Antibody Fv design against the galactitol-specific phosphotransferase enzyme IIB component

Target, from the Terrabacteria group: MKKQIIVACGGGIATSTIIASKVEKILEDNKIDASIIQCRVSEIDSHKDNADLIISSANLKKDYGVPVLQAISFISGVGVEETRKKIIEILKK

Starting Fv: VH: QVQLVQSGAEVKKPGSSVKVSCKASGGIFSYDVINWVRQAPGQGLEWMGGIELMYGYTNYAQKFQGRVTITADKSTSTAYMELSSLRSEDTAVYYCARLRYSEETGELESKVWGQGTTVTVSS VL: QSVLTQPPSASGTPGQRVTISCSGSSSLSGFINLNWYQQLPGTAPKLLIYDYNKRPSGVPDRFSGSKSGTSASLAISGLQSEDEADYYCAALDINRNEWVFGGGIKLTVL

Backbone model:
């Protein structure tokens, strides 16, 4: 079953593009068949029904009924491996 | 204004360890990252590693992997950097820096530096 | 090894505009979040510019940053004697997940 990931920006589009690029690399390295949708936080509800994971650098407090992961580590460089492991764990379950 | 206050200067022998503290007035929060950067006499800045405060995860520059340990205690608003197996080349000023990220947007809001801690390693 | 390269020194006179460069070994494409720091003698570094061109609150607008394909630049307009300092660029190496500092540049105000 093909997975779908939402990368949501709370701030600038450049930040979510960096996160999306990192996620694409993780998917490729782990042979996970998934698609990525980049959107604004305000647009998440439009895409969530088919989503397996929501990722954002912002802290998303709303319950979307889908796992939500904060990914500031891809920007700060601290906690990157742990974030990568969480992504893999969620998508391979 | 938030200030980072570091522990005082230390003189150490080769082979020993040093632990530098860094206390943040105004606290440390889950969206903070505490970095440690050193500067040898007459030299440039060198990143050693950092700790993110949401889960306590660390990352260390490969050069220091195995010798450096970075920890934090939110209850005392203090971060620590311990460097072991000291050599004369570790003589430097050690800085802590706190990066605060916006919870709402994930953008960097501020970066504040400590005053520096001089560590001298001599026989 | 990924490195950021800066010229060792630069100079200017009060009122001038000075531009300080920072380049990667081949490009900046393996780096993100390039920052500029000012370090006055005997003090801790201070953040001037983050993410190539963003200025934090409290930094005068005569400091500006830019990016051009292979390099980044810090521009200081209206140069003042108190701008005499060391200036460092720094960026996150995407592949190594390590912050890398340039070697620094000593700016002298004549």
């Amino acid at each position: 079953m093909k997975k779908q990931i939402i990368v949501a920006c709370g701030g600038g589009i450049a930040t979510s593009t960096i996160i999306a690029s990192k996620v694409e690399k993780i998917l490729e390295d782990n042979k996970i068949d998934a698609s990525i949708i980049q959107c604004r936080v305000s647009e998440i509800d439009s895409h969530k029904d088919n989503a397996d994971l929501i990722i954002s650098s912002a802290n998303l407090k709303k319950d979307y009924g889908v796992p939500v992961l904060q990914a500031i580590s891809f920007i700060s460089g601290v906690g990157v491996e742990e974030t990568r492991k969480k992504i893999i764990e969620i998508l391979k379950k | 204004q938030v200030q980072l206050v570091q522990s005082g200067a230390e003189v150490k022998k080769p082979g020993s360890s040093v632990k530098v503290s860094c206390k943040a007035s105004g606290g440390i929060f889950s969206y903070d990252v505490i970095n440690w950067v050193r500067q040898a006499p007459g030299q440039g800045l060198e990143w050693m590693g950092g700790i993110e405060l949401m889960y306590g995860y660390t990352n260390y520059a490969q050069k220091f992997q195995g010798r450096v340990t970075i920890t934090a205690d939110k209850s005392t608003s203090t971060a620590y950097m311990e460097l072991s197996s000291l050599r004369s080349e570790d003589t430097a000023v050690y800085y802590c820096a706190r990066l605060r990220y916006s919870e709402e947007t994930g953008e960097l809001e501020s970066k504040v530096w400590g005053q520096g801690t001089t560590v001298t390693v001599s026989s | 090894q990924s490195v950021l390269t800066q010229p060792p020194s630069a100079s200017g006179t009060p009122g001038q505009r000075v531009t300080i460069s920072c380049s990667g070994s081949s490009s900046l494409s393996g780096f993100i979040n390039l920052n500029w720091y000012q370090q006055l003698p005997g003090t801790a570094p201070k953040l001037l510019i983050y993410d190539y061109n963003k200025r934090p609150s409290g930094v005068p607008d005569r400091f500006s940053g830019s990016k051009s394909g292979t390099s980044a630049s810090l521009a200081i307009s209206g140069l003042q004697s108190e701008d005499e300092a060391d200036y460092y660029c720094a960026a996150l190496d995407i592949n190594r997940n390590e912050w890398v500092f340039g070697g620094g540049i000593k700016l002298t105000v004549l």

The site spans the target's G10–G12 loop and the helix after it, a loop from S57 to K61, and the stretch from Q70 to E82. Antibody residues carry VH or VL, and numbering is sequential along each chain. All structures here are computer models, and every effect on binding is predicted from them, not measured.

1. VH Y31R replaces a CDR-H1 tyrosine that lies against target N59 and Q70 and hydrogen-bonds to the backbone of the former. The mutant is disfavored by the calculation. Arginine only grazes target I72, suggesting that its flexible chain cannot stand in for the flat ring.

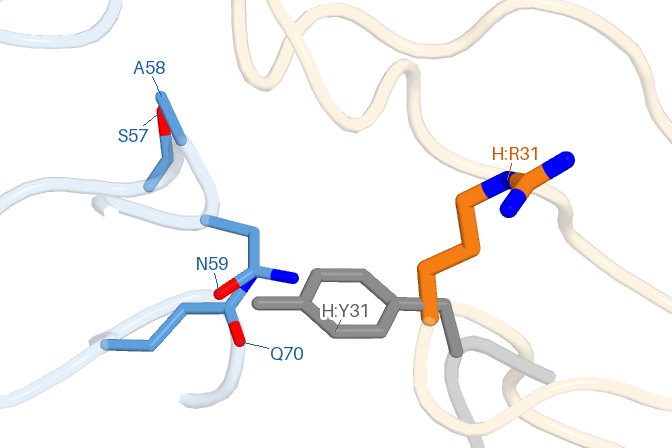
VH Y31R with target S57, A58, N59 and Q70, showing the old side chain in gray, the new one in orange and target residues in blue. Each close-up shows one of several predicted models, with close polar atoms joined by dashes; the text counts only contacts that most of the models share.

2. VL S29A removes a hydroxyl from a CDR-L1 residue with no steady target contact. The prediction is essentially unchanged, and the starting design remains the incumbent. Alanine does not engage the target either.

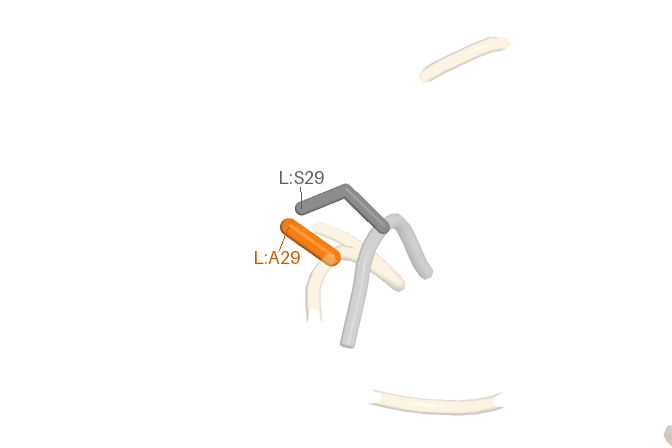
VL S29A, with no target residue close enough to draw.

3. VH E107R and VH S110G alter CDR-H3, where the glutamate hydrogen-bonds to target T15 and the G12 backbone and the serine has no lasting contact. The pair is predicted to impair binding. Neither new residue holds the target, and VH E103 loses its polar links to target N59 and K61. Charge reversal is a plausible cause, since glycine-rich loops often cradle anions.

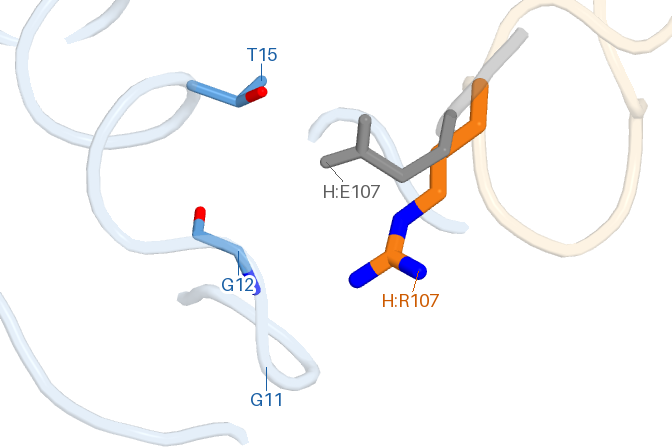
VH E107R with target G11, G12 and T15.

4. VH T58S, VH G106R and VL N97L come together. The threonine brushes target V78, the glycine skims target S57, A58 and I72, and the asparagine bonds to target K22 and rests on V80. The predicted loss is large. The mutant cannot be placed reliably on the target, so its contacts offer no explanation.

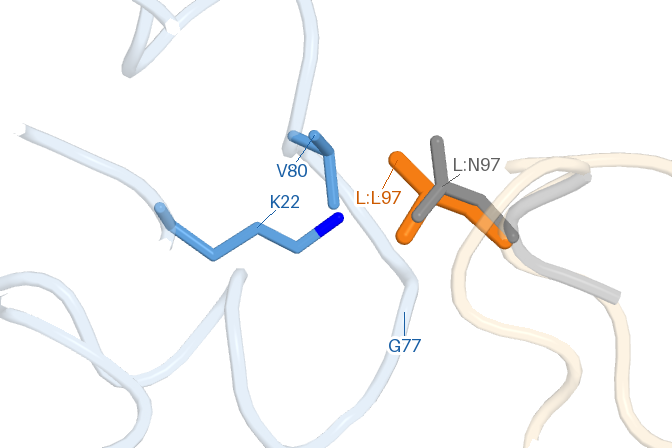
VL N97L laid onto the earlier design's pose, with target K22, G77 and V80.

5. VH F29Y and VL L28N change residues without steady contacts, while VL I94D replaces a CDR-L3 isoleucine that meets target K22 through packing and a backbone hydrogen bond. The mutant comes out ahead in the prediction and becomes the incumbent. Aspartate forms a salt bridge with target K22, and VL W99 settles against target S76. Charge pairing may outweigh the contacts lost at VH E103, VL I32 and VL N97, though no substitution is isolated.

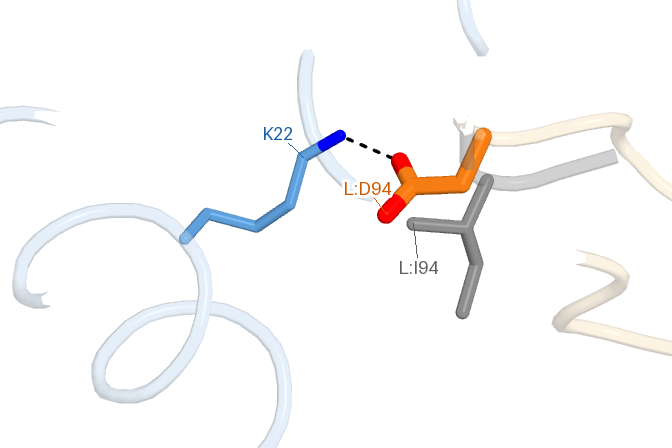
VL I94D with target K22.

6. VL S29A and VL L34V trim CDR-L1 residues that have no regular target partner. The calculation favors the pair, and both are kept. Neither engages the target, but VH E103 regains its salt bridge to target K61, the VH T105 backbone bonds to target S57, and VL I32 returns to target I18, while VL D94 and VL W99 lose some packing. The effect is probably indirect. VL S29A was neutral on the starting design, which hints at the valine or the combination.

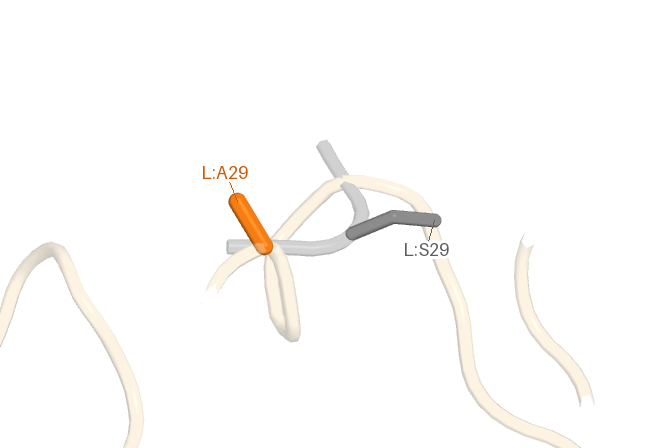
VL S29A, with the old binder laid onto the new pose and no target residue near enough to draw.

7. VH Y101W enlarges a ring lying on target I72 and S76, and VL I32L reshapes a side chain on target A14 and I18. The prediction is about level, so the incumbent stays. Tryptophan also reaches target I75, but leucine gives up target A14. These and mixed changes elsewhere appear to cancel.

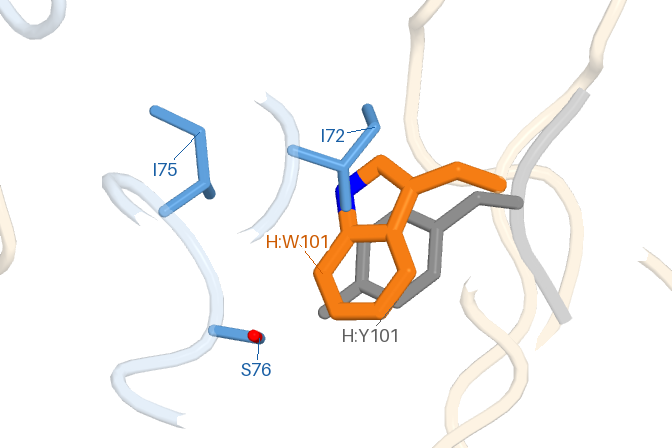
VH Y101W with target I72, I75 and S76.

8. VH Y57K replaces a CDR-H2 ring resting on target G79 and E82. The mutant comes out behind in the prediction. Lysine keeps both neighbors and forms a salt bridge with target E82, while VH E52 leaves target V78 and VH E103 loses its bridge to target K61. The new ion pair may not repay the loss of a rigid aromatic surface.

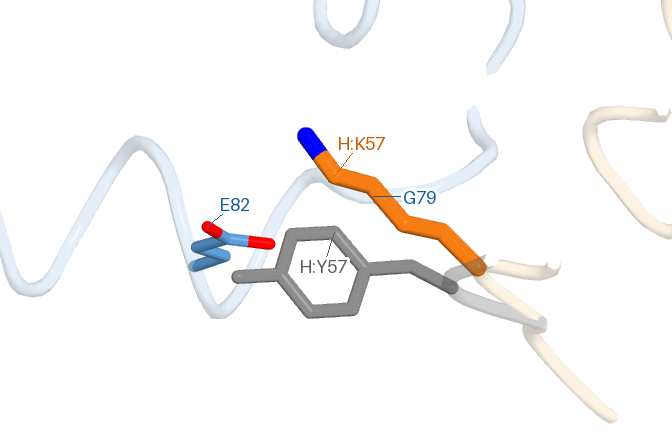
VH Y57K with target G79 and E82.

9. VH I28F puts a ring at a CDR-H1 position with no persistent target contact. It is predicted to improve binding and is carried forward. Phenylalanine also stays off the target, but nearby VH Y31 gains a hydrogen bond to target Q70 and packing against I72, and VL I32 reaches target T17. The ring may adjust how its loop sits.

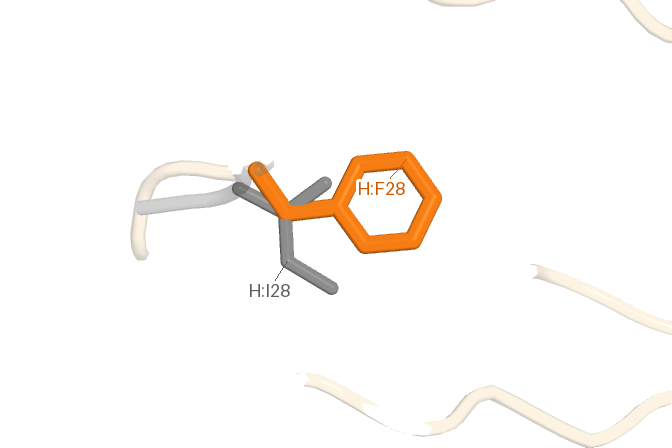
VH I28F, with no target residue within drawing range.

10. VL I32E and VL D51E replace an isoleucine on target A14, T17 and I18 and an aspartate just reaching target T15. The calculation finds little difference, and neither is kept. The longer VL E51 bonds to target T15 and lies against it and I18, while VL E32 loses target A14. Further hydrogen bonds appear elsewhere, but the cost of stripping water from charged groups may offset them.

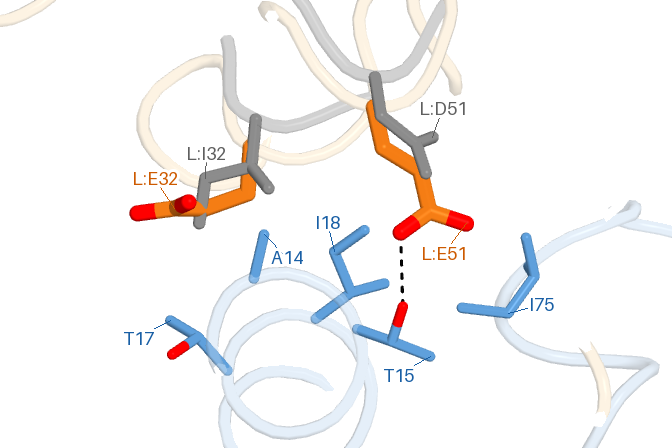
VL I32E and VL D51E with target A14, T15, T17, I18 and I75.

11. VH E52V, VH T105Y and VL N95D are combined. The glutamate rests on target V78, the threonine lies on target G10 with backbone bonds to G11 and S57, and the asparagine grazes target K25. The result is a predicted loss. Valine keeps its neighbor and aspartate has none, while tyrosine retains only the packing and VH E103 loosens. The bulky ring may displace the CDR-H3 backbone.

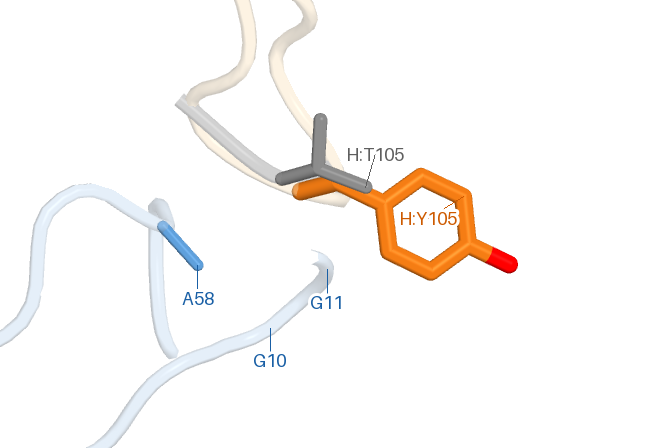
VH T105Y with target G10, G11 and A58.

12. VH I51E changes a residue at the fringe of target V78, and VL W99Y removes an indole that hydrogen-bonds to the target S76 backbone. The calculation strongly disfavors the pair. Tyrosine makes no steady contact, and glutamate remains peripheral. Either the missing bond or a charge at a normally buried VH position could be responsible.

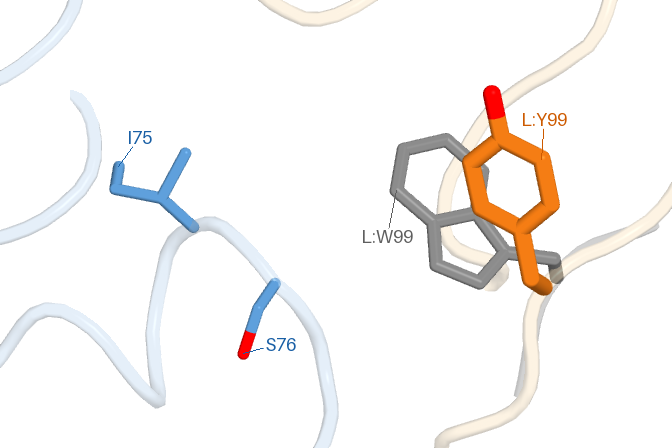
VL W99Y with target I75 and S76.

13. VH R100G removes a CDR-H3 side chain with no stable hold on the target. This is predicted to impair binding. Glycine has no hold either, and VH Y31 trades its target Q70 bond and I72 packing for packing on target N59. Arginine may support the loop's shape, which glycine would relax.

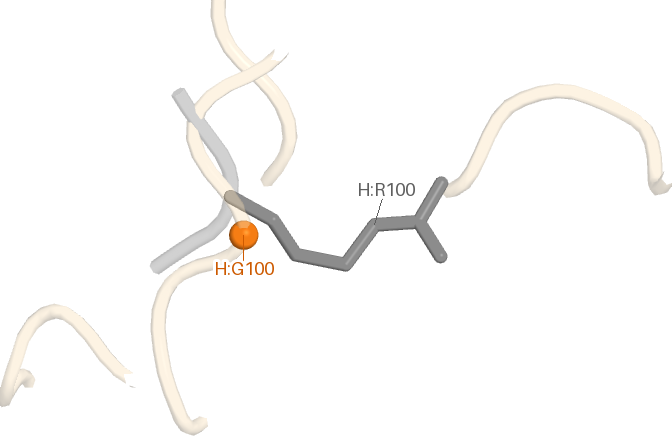
VH R100G, with no target residue near enough to show.

14. VH G50W, VH E107V and VL N97Y replace a glycine skimming target V78, the glutamate on target G11, G12 and T15, and an asparagine on target V80. The mutant falls far behind in the prediction. No dependable binding geometry emerges, so crowding by the rings and loss of the carboxylate are only possible explanations.

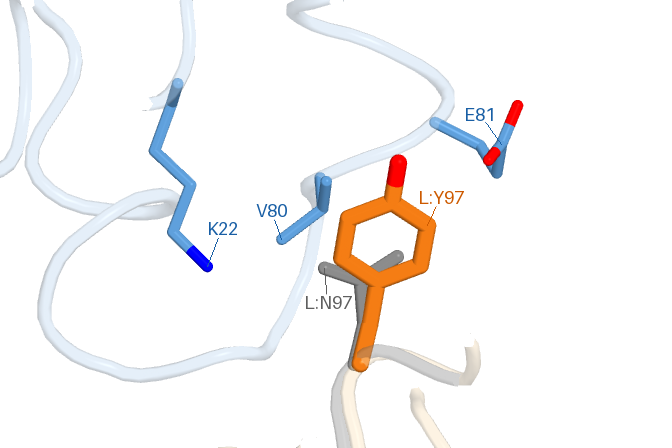
VL N97Y laid onto the earlier design's pose, with target K22, V80 and E81.

15. VH T58L and VH N59G alter CDR-H2, where the threonine brushes target V78 and the asparagine packs against it while bonding to the target G77 backbone. The calculation disfavors this mutant. Leucine gains a main-chain bond to target G79, but glycine makes only glancing contact, and VH Y31 slips off target Q70 and I72. The new bond seems too little compensation.

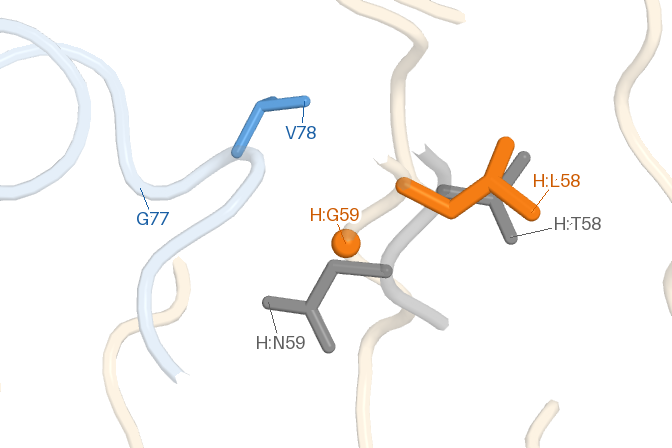
VH N59G and VH T58L with target G77 and V78.

16. VH E52L, VH E107A and VL D94S remove the acids that meet, respectively, target V78, the target G11, G12 and T15 patch, and target K22. A large predicted loss follows. Leucine preserves the packing, but alanine and serine scarcely reach their partners, and VH E103 loses its hydrogen bonds to target N59. The missing polar anchors are the likely cause, though their shares cannot be separated.

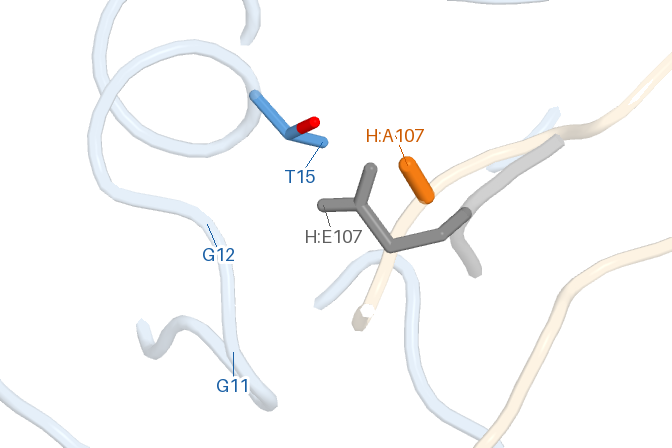
VH E107A with target G11, G12 and T15.

The best design is mutant 9, which comes out far ahead of the start in the prediction and has a confidently modelled interface. It carries VH I28F, VH F29Y, VL L28N, VL S29A, VL L34V and VL I94D.

Final Fv: VH: QVQLVQSGAEVKKPGSSVKVSCKASGGFYSYDVINWVRQAPGQGLEWMGGIELMYGYTNYAQKFQGRVTITADKSTSTAYMELSSLRSEDTAVYYCARLRYSEETGELESKVWGQGTTVTVSS VL: QSVLTQPPSASGTPGQRVTISCSGSSSNAGFINVNWYQQLPGTAPKLLIYDYNKRPSGVPDRFSGSKSGTSASLAISGLQSEDEADYYCAALDDNRNEWVFGGGIKLTVL

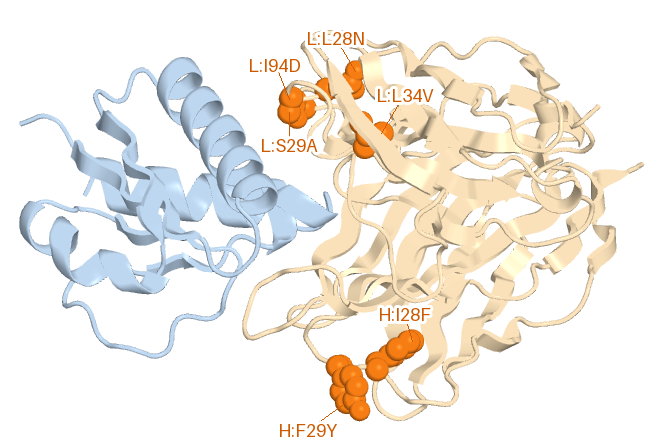
The whole final complex, with the target pale blue, the binder pale orange and side chains that differ from the start as orange spheres.

The predictions favor acids at VH E107 for target G12 and T15, at VH E103 for target N59 and K61, and at VL D94 for target K22, with compact VH T105 beside the glycine-rich loop. Along the target backbone from I75 to G77, they favor hydrogen-bonding side chains: VL N33, VL W99 and VH N59. Aromatics at VH Y31, VH Y57 and VH Y101 supply modelled packing, joined by VH V33 on target V78 and VL I32 on the helix. Residues off the interface also count, with VH F28 and VH R100 both preferred to the alternatives tried.

The predictions argue against trading VH Y31 or VH Y57 for basic residues, even to gain a salt bridge. They also disfavor every mutant that replaces VH E107, VH N59, VH T105, VL N97 or VL W99, although that evidence comes only from combined substitutions.